# Reading the interface of a minibinder designed against Lipoprotein

The target is Lipoprotein: MQRLFLISALCAGLFTGCATTSKLIPFVGSETPMQQVLKAQPEIVKEHNNTSVQQVFNRVESPTVSRIVVIQTGLMDDSVSATRTEYAFKLVDEKWQLQNKQKSYQCARGKGSRGFQTQLCS

The starting binder is: GEEEEEEEEIKSILLLFEPIVIAIAAAAGGRRQVVMQINIPPRNKKNKNFEISFSFTFYYDDDD

Computed backbone of the complex, before any changes:
Amino acid sequence: MQRLFLISALCAGLFTGCATTSKLIPFVGSETPMQQVLKAQPEIVKEHNNTSVQQVFNRVESPTVSRIVVIQTGLMDDSVSATRTEYAFKLVDEKWQLQNKQKSYQCARGKGSRGFQTQLCS
Amino acid sequence: GEEEEEEEEIKSILLLFEPIVIAIAAAAGGRRQVVMQINIPPRNKKNKNFEISFSFTFYYDDDD
Repeated sequence: MQRLFLISALCAGLFTGCATTSKLIPFVGSETPMQQVLKAQPEIVKEHNNTSVQQVFNRVESPTVSRIVVIQTGLMDDSVSATRTEYAFKLVDEKWQLQNKQKSYQCARGKGSRGFQTQLCS
Repeated sequence: GEEEEEEEEIKSILLLFEPIVIAIAAAAGGRRQVVMQINIPPRNKKNKNFEISFSFTFYYDDDD
């Protein structure tokens, strides 16, 4: 049985110091998948386009696999409707290790407009 | 400047929710896959406030 819960939150850009309240112990001692993604793709926080970030953990208790997908739209290049970057992580010896990174494109026109492809848009 | 402050705040929010989604799923009785979706809307230099939206999906065992 699958259940979907939608929680919308309004976040103001005012709380630069709130990160000190991390009470969530499972991530202590290593760079988390999200930390690694933000280092690899700093444009997530710097670009003013529309950015969607999806993160998946394989299970609630002692997660060992995580996947992060970053989709950006509203790009300056009008031949590209969206970019998608997928990061696959696995917990190995209590460290999150990047296993694979794949970038793909949805094009404004042609066959590439039906979904994401690894070939650059023309 | 204000742009760097905004960038650090967005980064802090993304990093804050990464461990929190696990805690929320556990409190809701979820055991399987957990999916978090975060949308950061387009911004301009004049917009000092913006709305970041979140959605969470939890999966449960069938026999519970």

All structures and effects described here come from structure prediction, with no binding measured.

## Mutant 1: L14V, L16V, M36H, K45Q

In the binder, helical Leu14 rests on target Leu38, and Met36, in the first strand, forms a backbone hydrogen bond with target Gln55. Lys45 grazes target His48; Leu16 has no lasting contact.

The set is predicted to be strongly deleterious, and no reliable complex emerges. Valine suits helices less than leucine, which may contribute. The start remains the working design.

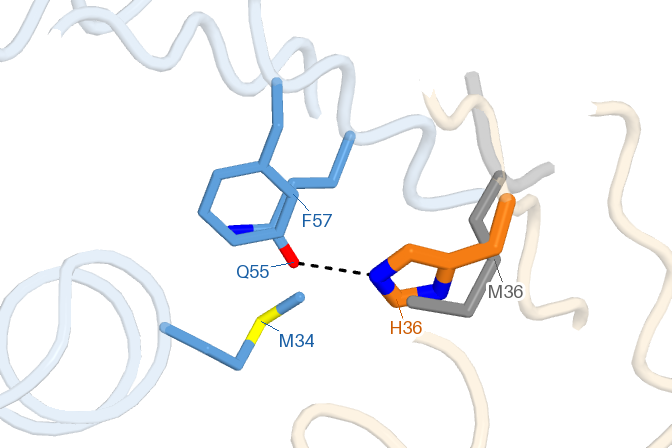
M36H near target Met34, Gln55 and Phe57, with the old side chain gray, the new one orange and the target blue. In every panel, a dashed line is a polar contact in that particular model; the text goes by what most predictions agree on, which may be fewer bonds.

## Mutant 2: E3T, Q33Y, I38V, Y59F

Binder Glu3 hydrogen-bonds to target His48, Gln33 contacts target Val56, Ile38 pairs with target Val53's backbone, and Tyr59 skims target Gln2.

This mutant underperforms badly in silico. Binder Val38 keeps its pairing, but Thr3 disengages and Tyr33 makes only glancing contact. Binder Glu7 also loses its salt bridge to target Lys46, so the damage may be distributed.

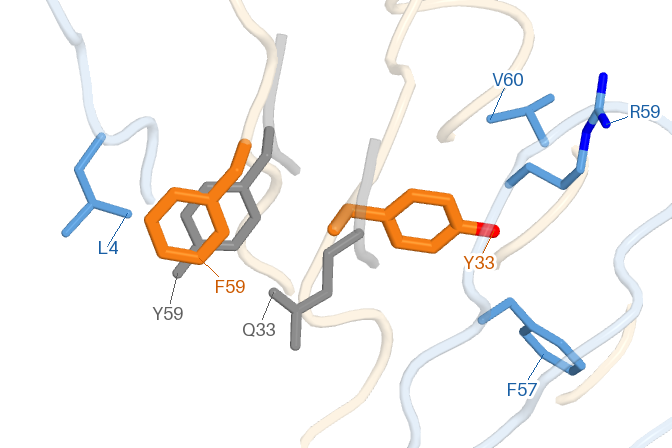
Q33Y and Y59F with target Leu4, Phe57, Arg59 and Val60, the old binder overlaid on the new pose.

## Mutant 3: A26K, R32G, Q33E, T57R

Binder Ala26 brushes target Val60, whose backbone bonds to binder Arg32. Binder Gln33 meets target Val56, and Thr57 meets target Leu4.

The combination is predicted to be beneficial and becomes the working design. Binder Lys26 now leans on target Val60, Glu33 adds target Asn58, and Arg57 adds target Leu6. Binder Gly32 keeps the backbone bond, while Val34 and Met36 gain packing. A snugger fit along the target strand plausibly explains the gain.

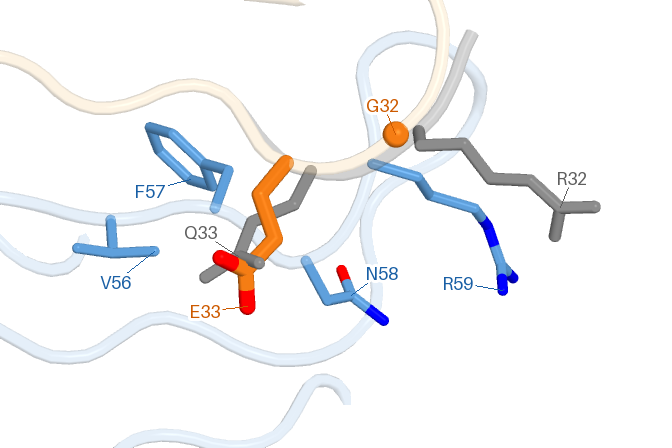
Q33E and R32G beside target Val56, Phe57, Asn58 and Arg59.

## Mutant 4: L15F, R31S, P42L, Y59S

Binder Leu15 nestles against target Met34, Gln35 and Leu38, and Pro42 against target Asn49 and Asn50. Binder Tyr59 contacts target Gln2 and Leu4; Arg31 is peripheral.

The mutant underperforms in silico. Binder Phe15 keeps the same partners, but Ser59 disengages and Arg43 loses its backbone bonds to target His48. Removing the neighbouring proline may loosen that loop.

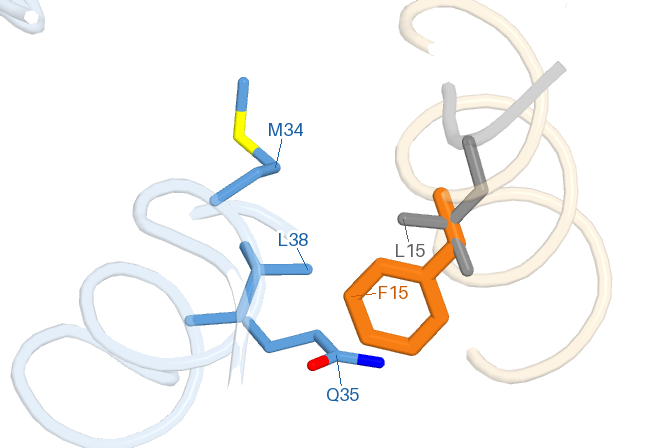
L15F against target Met34, Gln35 and Leu38.

## Mutant 5: E7I, L14W, V34L, N39T

Binder Glu7 forms a salt bridge with target Lys46, Leu14 touches target Leu38, Val34 contacts target Phe57 and Val60, and Asn39 grazes target Thr51 and Ser52.

These substitutions are predicted to be deleterious. Binder Trp14 spreads across target Met34, Leu38, Ile44 and Val53, but Ile7 cannot form the salt bridge. Extra hydrophobic contact apparently fails to offset the polar losses.

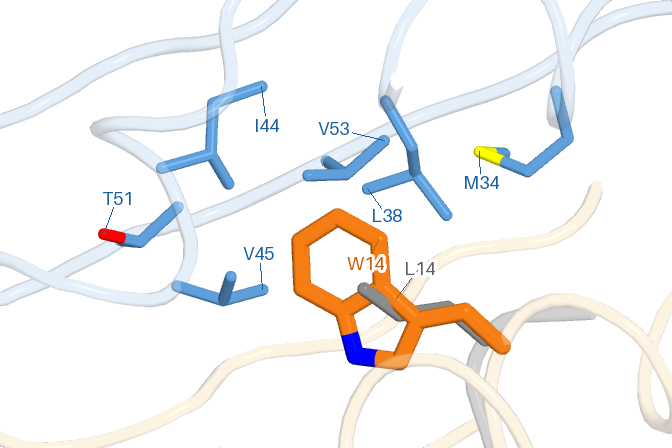
L14W among target Met34, Leu38, Ile44 and Val53.

## Mutant 6: A25I, R31G, N39F, S53M

Binder Ala25 sits against target Val60. Only light contacts link binder Arg31 to target Val60, Asn39 to target Ser52, and Ser53 to target Ala9.

In silico, the mutant underperforms. Binder Gly31 gains a backbone bond to target Val60 and Phe39 lies on target Ser52. Perhaps the backbone bonds lost to target His48 and Cys11 matter more.

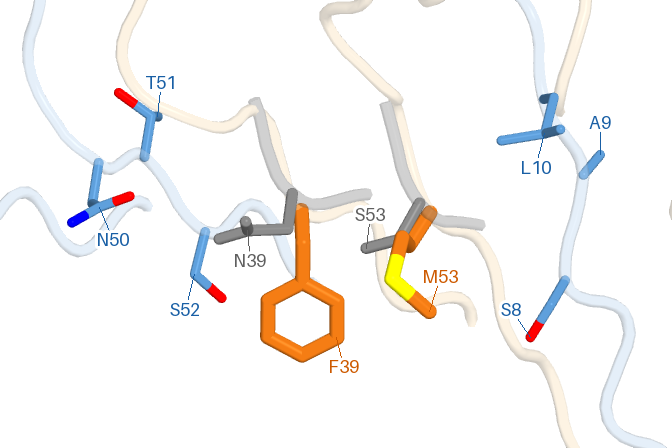
N39F and S53M near target Ser52, Ser8 and Ala9.

## Mutant 7: E7N, R31A, G32D, Q37R

Binder Glu7 pairs with target Lys46, Arg31 brushes target Val60, and Gly32 bonds to that valine's backbone. Binder Gln37 hydrogen-bonds to target Ser52 and Gln54.

A strongly deleterious effect is predicted. The salt bridge disappears, binder Arg37 drops target Ser52, and Asp32 bonds to target Arg59 instead, suggesting distortion at the end of the strand.

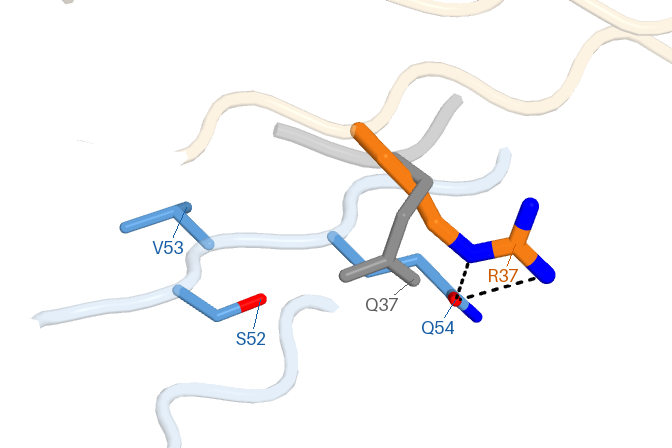
Q37R beside target Ser52, Val53 and Gln54.

## Mutant 8: E8R, E9Y, K26R, F56Q

On the binder helix, Glu8 has no partner, Glu9 touches target Gly13 and Lys26 touches target Val60. Binder Phe56, in the second strand, contacts target Phe5 and Ile7.

This one underperforms severely in silico. Binder Arg26 gains a salt bridge to target Glu61, but the binder shifts and Gln56 loses the phenylalanine's partners. Removing the ring may unsettle the binder's fold.

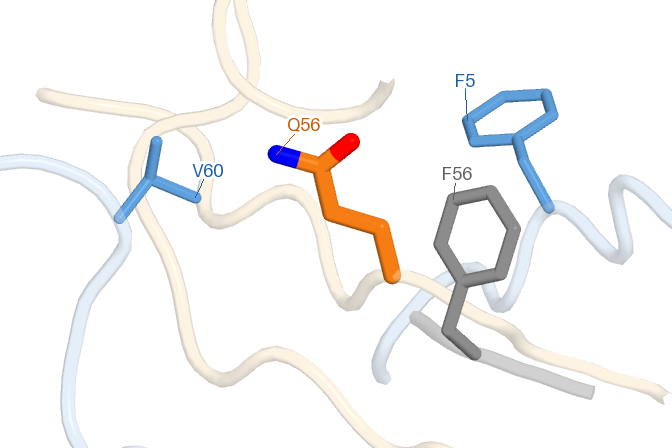
F56Q with target Phe5 and Val60, the old binder overlaid on the new pose.

## Mutant 9: K11Q, I40D, F56K, D61W

Binder Ile40 pairs with target Thr51's backbone, and Phe56 contacts target Phe5 and Ile7. Binder Lys11 skims target Leu38 and Val45; Asp61 skims the target's N-terminus.

The set is predicted to be highly deleterious, leaving no dependable binding arrangement. Charging two hydrophobic strand positions is a plausible cause.

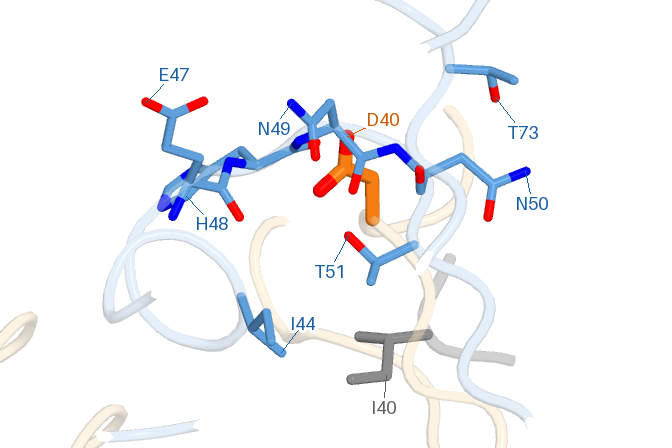
I40D near target Ile44, His48 and Thr51, the mutant overlaid on the earlier pose.

## Mutant 10: V35S, M36I, R43K, F56K

Binder Val35 lies over target Gln54 and Val56, Met36 over target Gln55 and Phe57, and Phe56 over target Phe5 and Ile7. Binder Arg43 hydrogen-bonds to the backbone of target Val45, Glu47 and His48.

The mutant underperforms in silico, and the binder moves. Its Ser35 bonds to target Gln54, Ile36 keeps only backbone pairing, and Lys56 disengages. Binder Lys43 bonds just to target Lys46's backbone, probably because an amine cannot reproduce arginine's spread of donors.

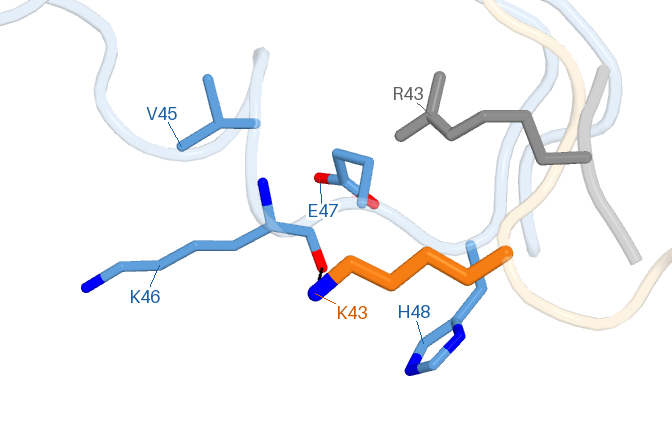
R43K with target Val45, Lys46, Glu47 and His48, the old binder overlaid on the new pose.

## Mutant 11: I24V, A25F, I38W, F54T

Binder Ile24 grazes target Phe5, Ala25 meets target Val60, Ile38 pairs with target Val53, and Phe54 contacts target Ala9 and Cys11.

The predicted effect is strongly deleterious. Binder Trp38 adds packing with target Met34, Val53 and Gln55, yet Thr54 nearly disengages and Arg43 loosens from target His48. The two new rings may crowd the interface.

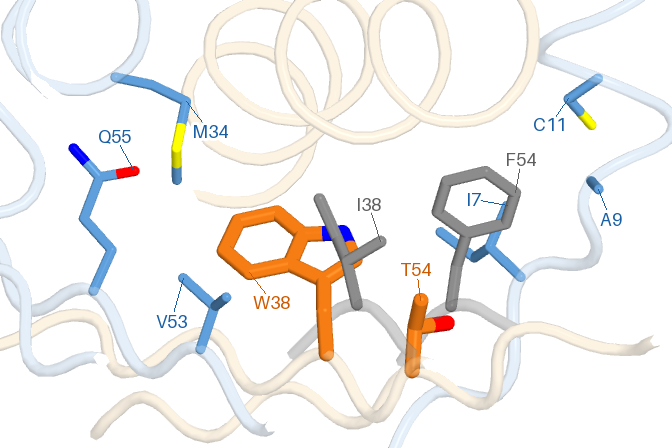
I38W and F54T with target Met34, Val53, Gln55, Ala9 and Cys11.

## Mutant 12: E8F, K26R, Y59L, Y60F

Binder Glu8 has no partner, Lys26 touches target Val60, and Tyr59 and Tyr60 cover the target from Gln2 to Phe5.

The mutant underperforms in silico. Binder Phe8 finds nothing, Leu59 drops target Leu4, and Phe60 loses a backbone bond to target Arg3, as Asp62 loses its salt bridge there. The binder's tail may be less well anchored.

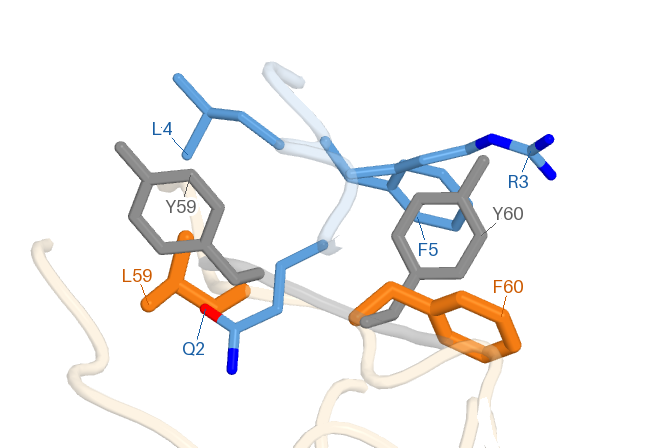
Y60F and Y59L along target Gln2, Arg3, Leu4 and Phe5.

## Mutant 13: E8Y, I10M, M36P, F54M

Binder Ile10 touches target Val45, Met36 engages target Gln55 and Phe57, and Phe54 meets target Ala9 and Cys11. Binder Glu8 is free.

Together they are predicted to be very deleterious. The binder shifts, its Met54 disengages, and Pro36 retains backbone bonding to target Gln55 without the packing. Proline lacks an amide hydrogen and may distort the strand, consistent with contacts lost at target Val56 and Val60.

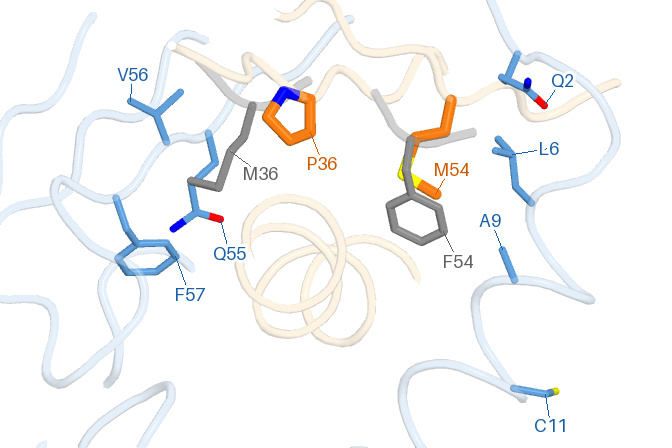
M36P and F54M with target Gln55, Phe57, Ala9 and Cys11.

## Mutant 14: L15N, G30R, G32R, F50P

Binder Leu15 sits against target Met34, Gln35 and Leu38, Gly30 and Gly32 adjoin target Val60, and Phe50 touches target Gly13.

This mutant underperforms drastically in silico, with no trustworthy complex. The starting binder accommodates Arg32, so polar Asn15 on a hydrophobic patch is a likelier suspect, though untested alone.

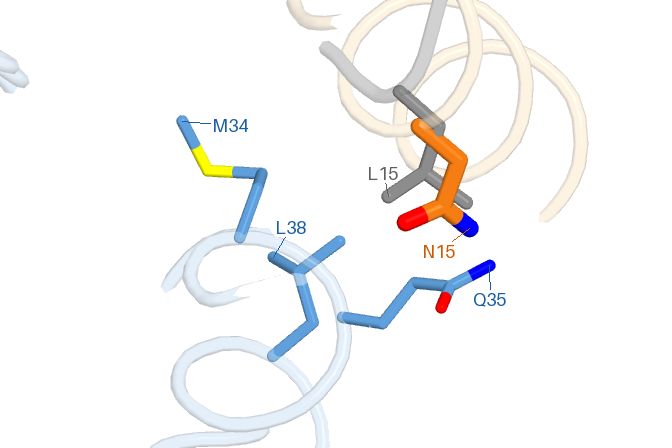
L15N beside target Met34, Gln35 and Leu38.

## Mutant 15: K11R, K26R, F58E, D61K

Binder Lys26 contacts target Val60, and Phe58 pairs with and lies against target Phe5. Binder Lys11 skims target Val45, and Asp61 skims target Met1.

The changes are predicted to be deleterious. Binder Arg11 settles on target Val45 and Arg26 forms a salt bridge with target Glu61, but Glu58 leaves target Phe5 and the binder shifts. Replacing a strand aromatic with a charge may outweigh the gains.

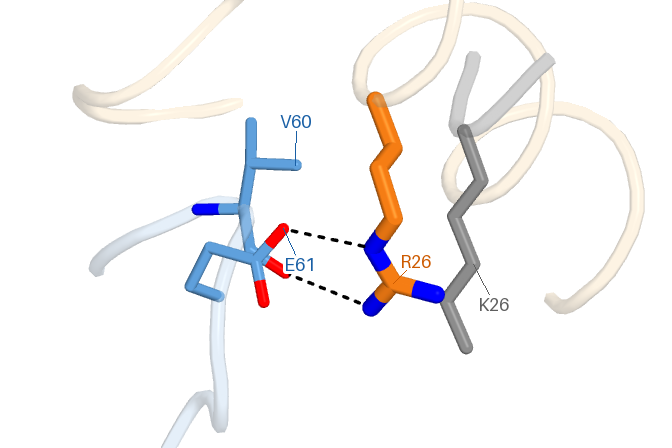
K26R next to target Val60 and Glu61.

## Mutant 16: E18K, R31Q, F56S, D63F

Binder Glu18 lies against target Phe57, and Phe56 against target Phe5 and Ile7. Binder Arg31 and Asp63 make only fleeting contacts.

In silico, it underperforms by a wide margin. Binder Lys18 keeps its partner, but Ser56 does not, and the shifted binder loses Gln37's hold on target Gln54. Ring loss at binder position 56 is again a suspect.

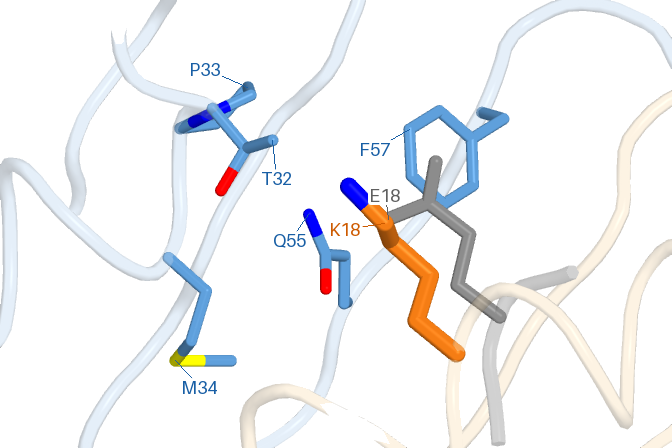
E18K near target Thr32, Met34, Gln55 and Phe57.

## Mutant 17: G30A, F54T, F56Y, Y60F

Binder Gly30 brushes target Val60. Binder Phe54, Phe56 and Tyr60 run along the target's N-terminal stretch, from Cys11 back to Arg3.

The mutant outperforms the working design in silico and replaces it. The binder shifts, and its Thr54, Tyr56 and Phe60 all release the target, while Arg31 and Gln37 gain bonds to the backbone of target Val60 and Val53. The N-terminal contacts therefore look dispensable, and the ring at position 56 may chiefly support the binder's fold.

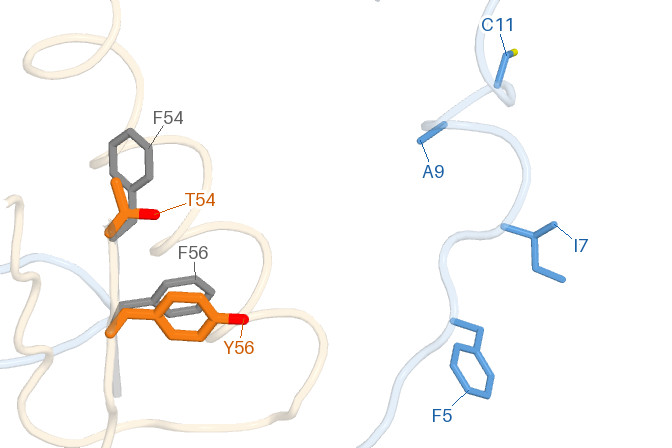
F56Y and F54T with target Phe5, Ile7, Ala9 and Cys11.

## Mutant 18: L15I, E33M, Q37W, P42N

Binder Leu15 contacts target Met34, Gln35 and Leu38; Glu33, target Val56 and Asn58; and Pro42, target Asn50. Binder Gln37 hydrogen-bonds to target Ser52, Val53 and Gln54.

The set is predicted to be neutral and is not kept. Binder Ile15 drops target Met34, Met33 keeps its partners, Asn42 moves to target Asn49, and Trp37 retains packing without hydrogen bonds. The contacts do not explain why these losses are tolerated.

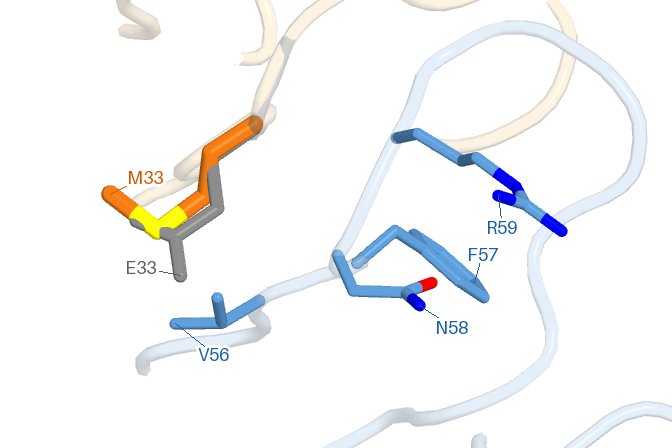
E33M with target Val56, Phe57, Asn58 and Arg59, the old binder overlaid on the new pose.

## What the predictions favor

Mutant 17 is the best overall and greatly outperforms the start in silico. It carries A26K, G30A, R32G, Q33E, F54T, F56Y, T57R and Y60F: GEEEEEEEEIKSILLLFEPIVIAIAKAAGARGEVVMQINIPPRNKKNKNFEISTSYRFYFDDDD

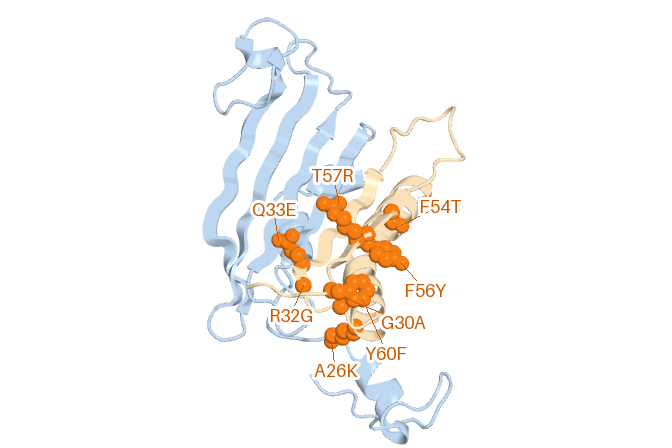
The final complex, with the target pale blue, the binder pale orange and side chains that differ from the start as orange spheres.

Substitutions always come in groups, so single-position preferences are inferences. The predictions favor a binder strand, positions 32 to 40, paired with the target backbone from Thr51 to Val60. Hydrophobic binder Val34, Val35, Met36, Ile38 and Ile40 suit it; Gln37 adds hydrogen bonds but appears replaceable.

On the binder helix, they favor hydrophobic side chains at 10, 14 and 15 facing target Val45, Leu38 and Met34, and glutamate at 7 for target Lys46. Binder Ala25 and Lys26 cover target Val60, while Arg43 grips the target backbone around His48.

Keep an aromatic at binder position 56, but do not chase contacts with the target's N-terminus. Avoid proline in the pairing strand, polar residues at its hydrophobic positions or at 15, and extra bulk that comes at the cost of backbone hydrogen bonds.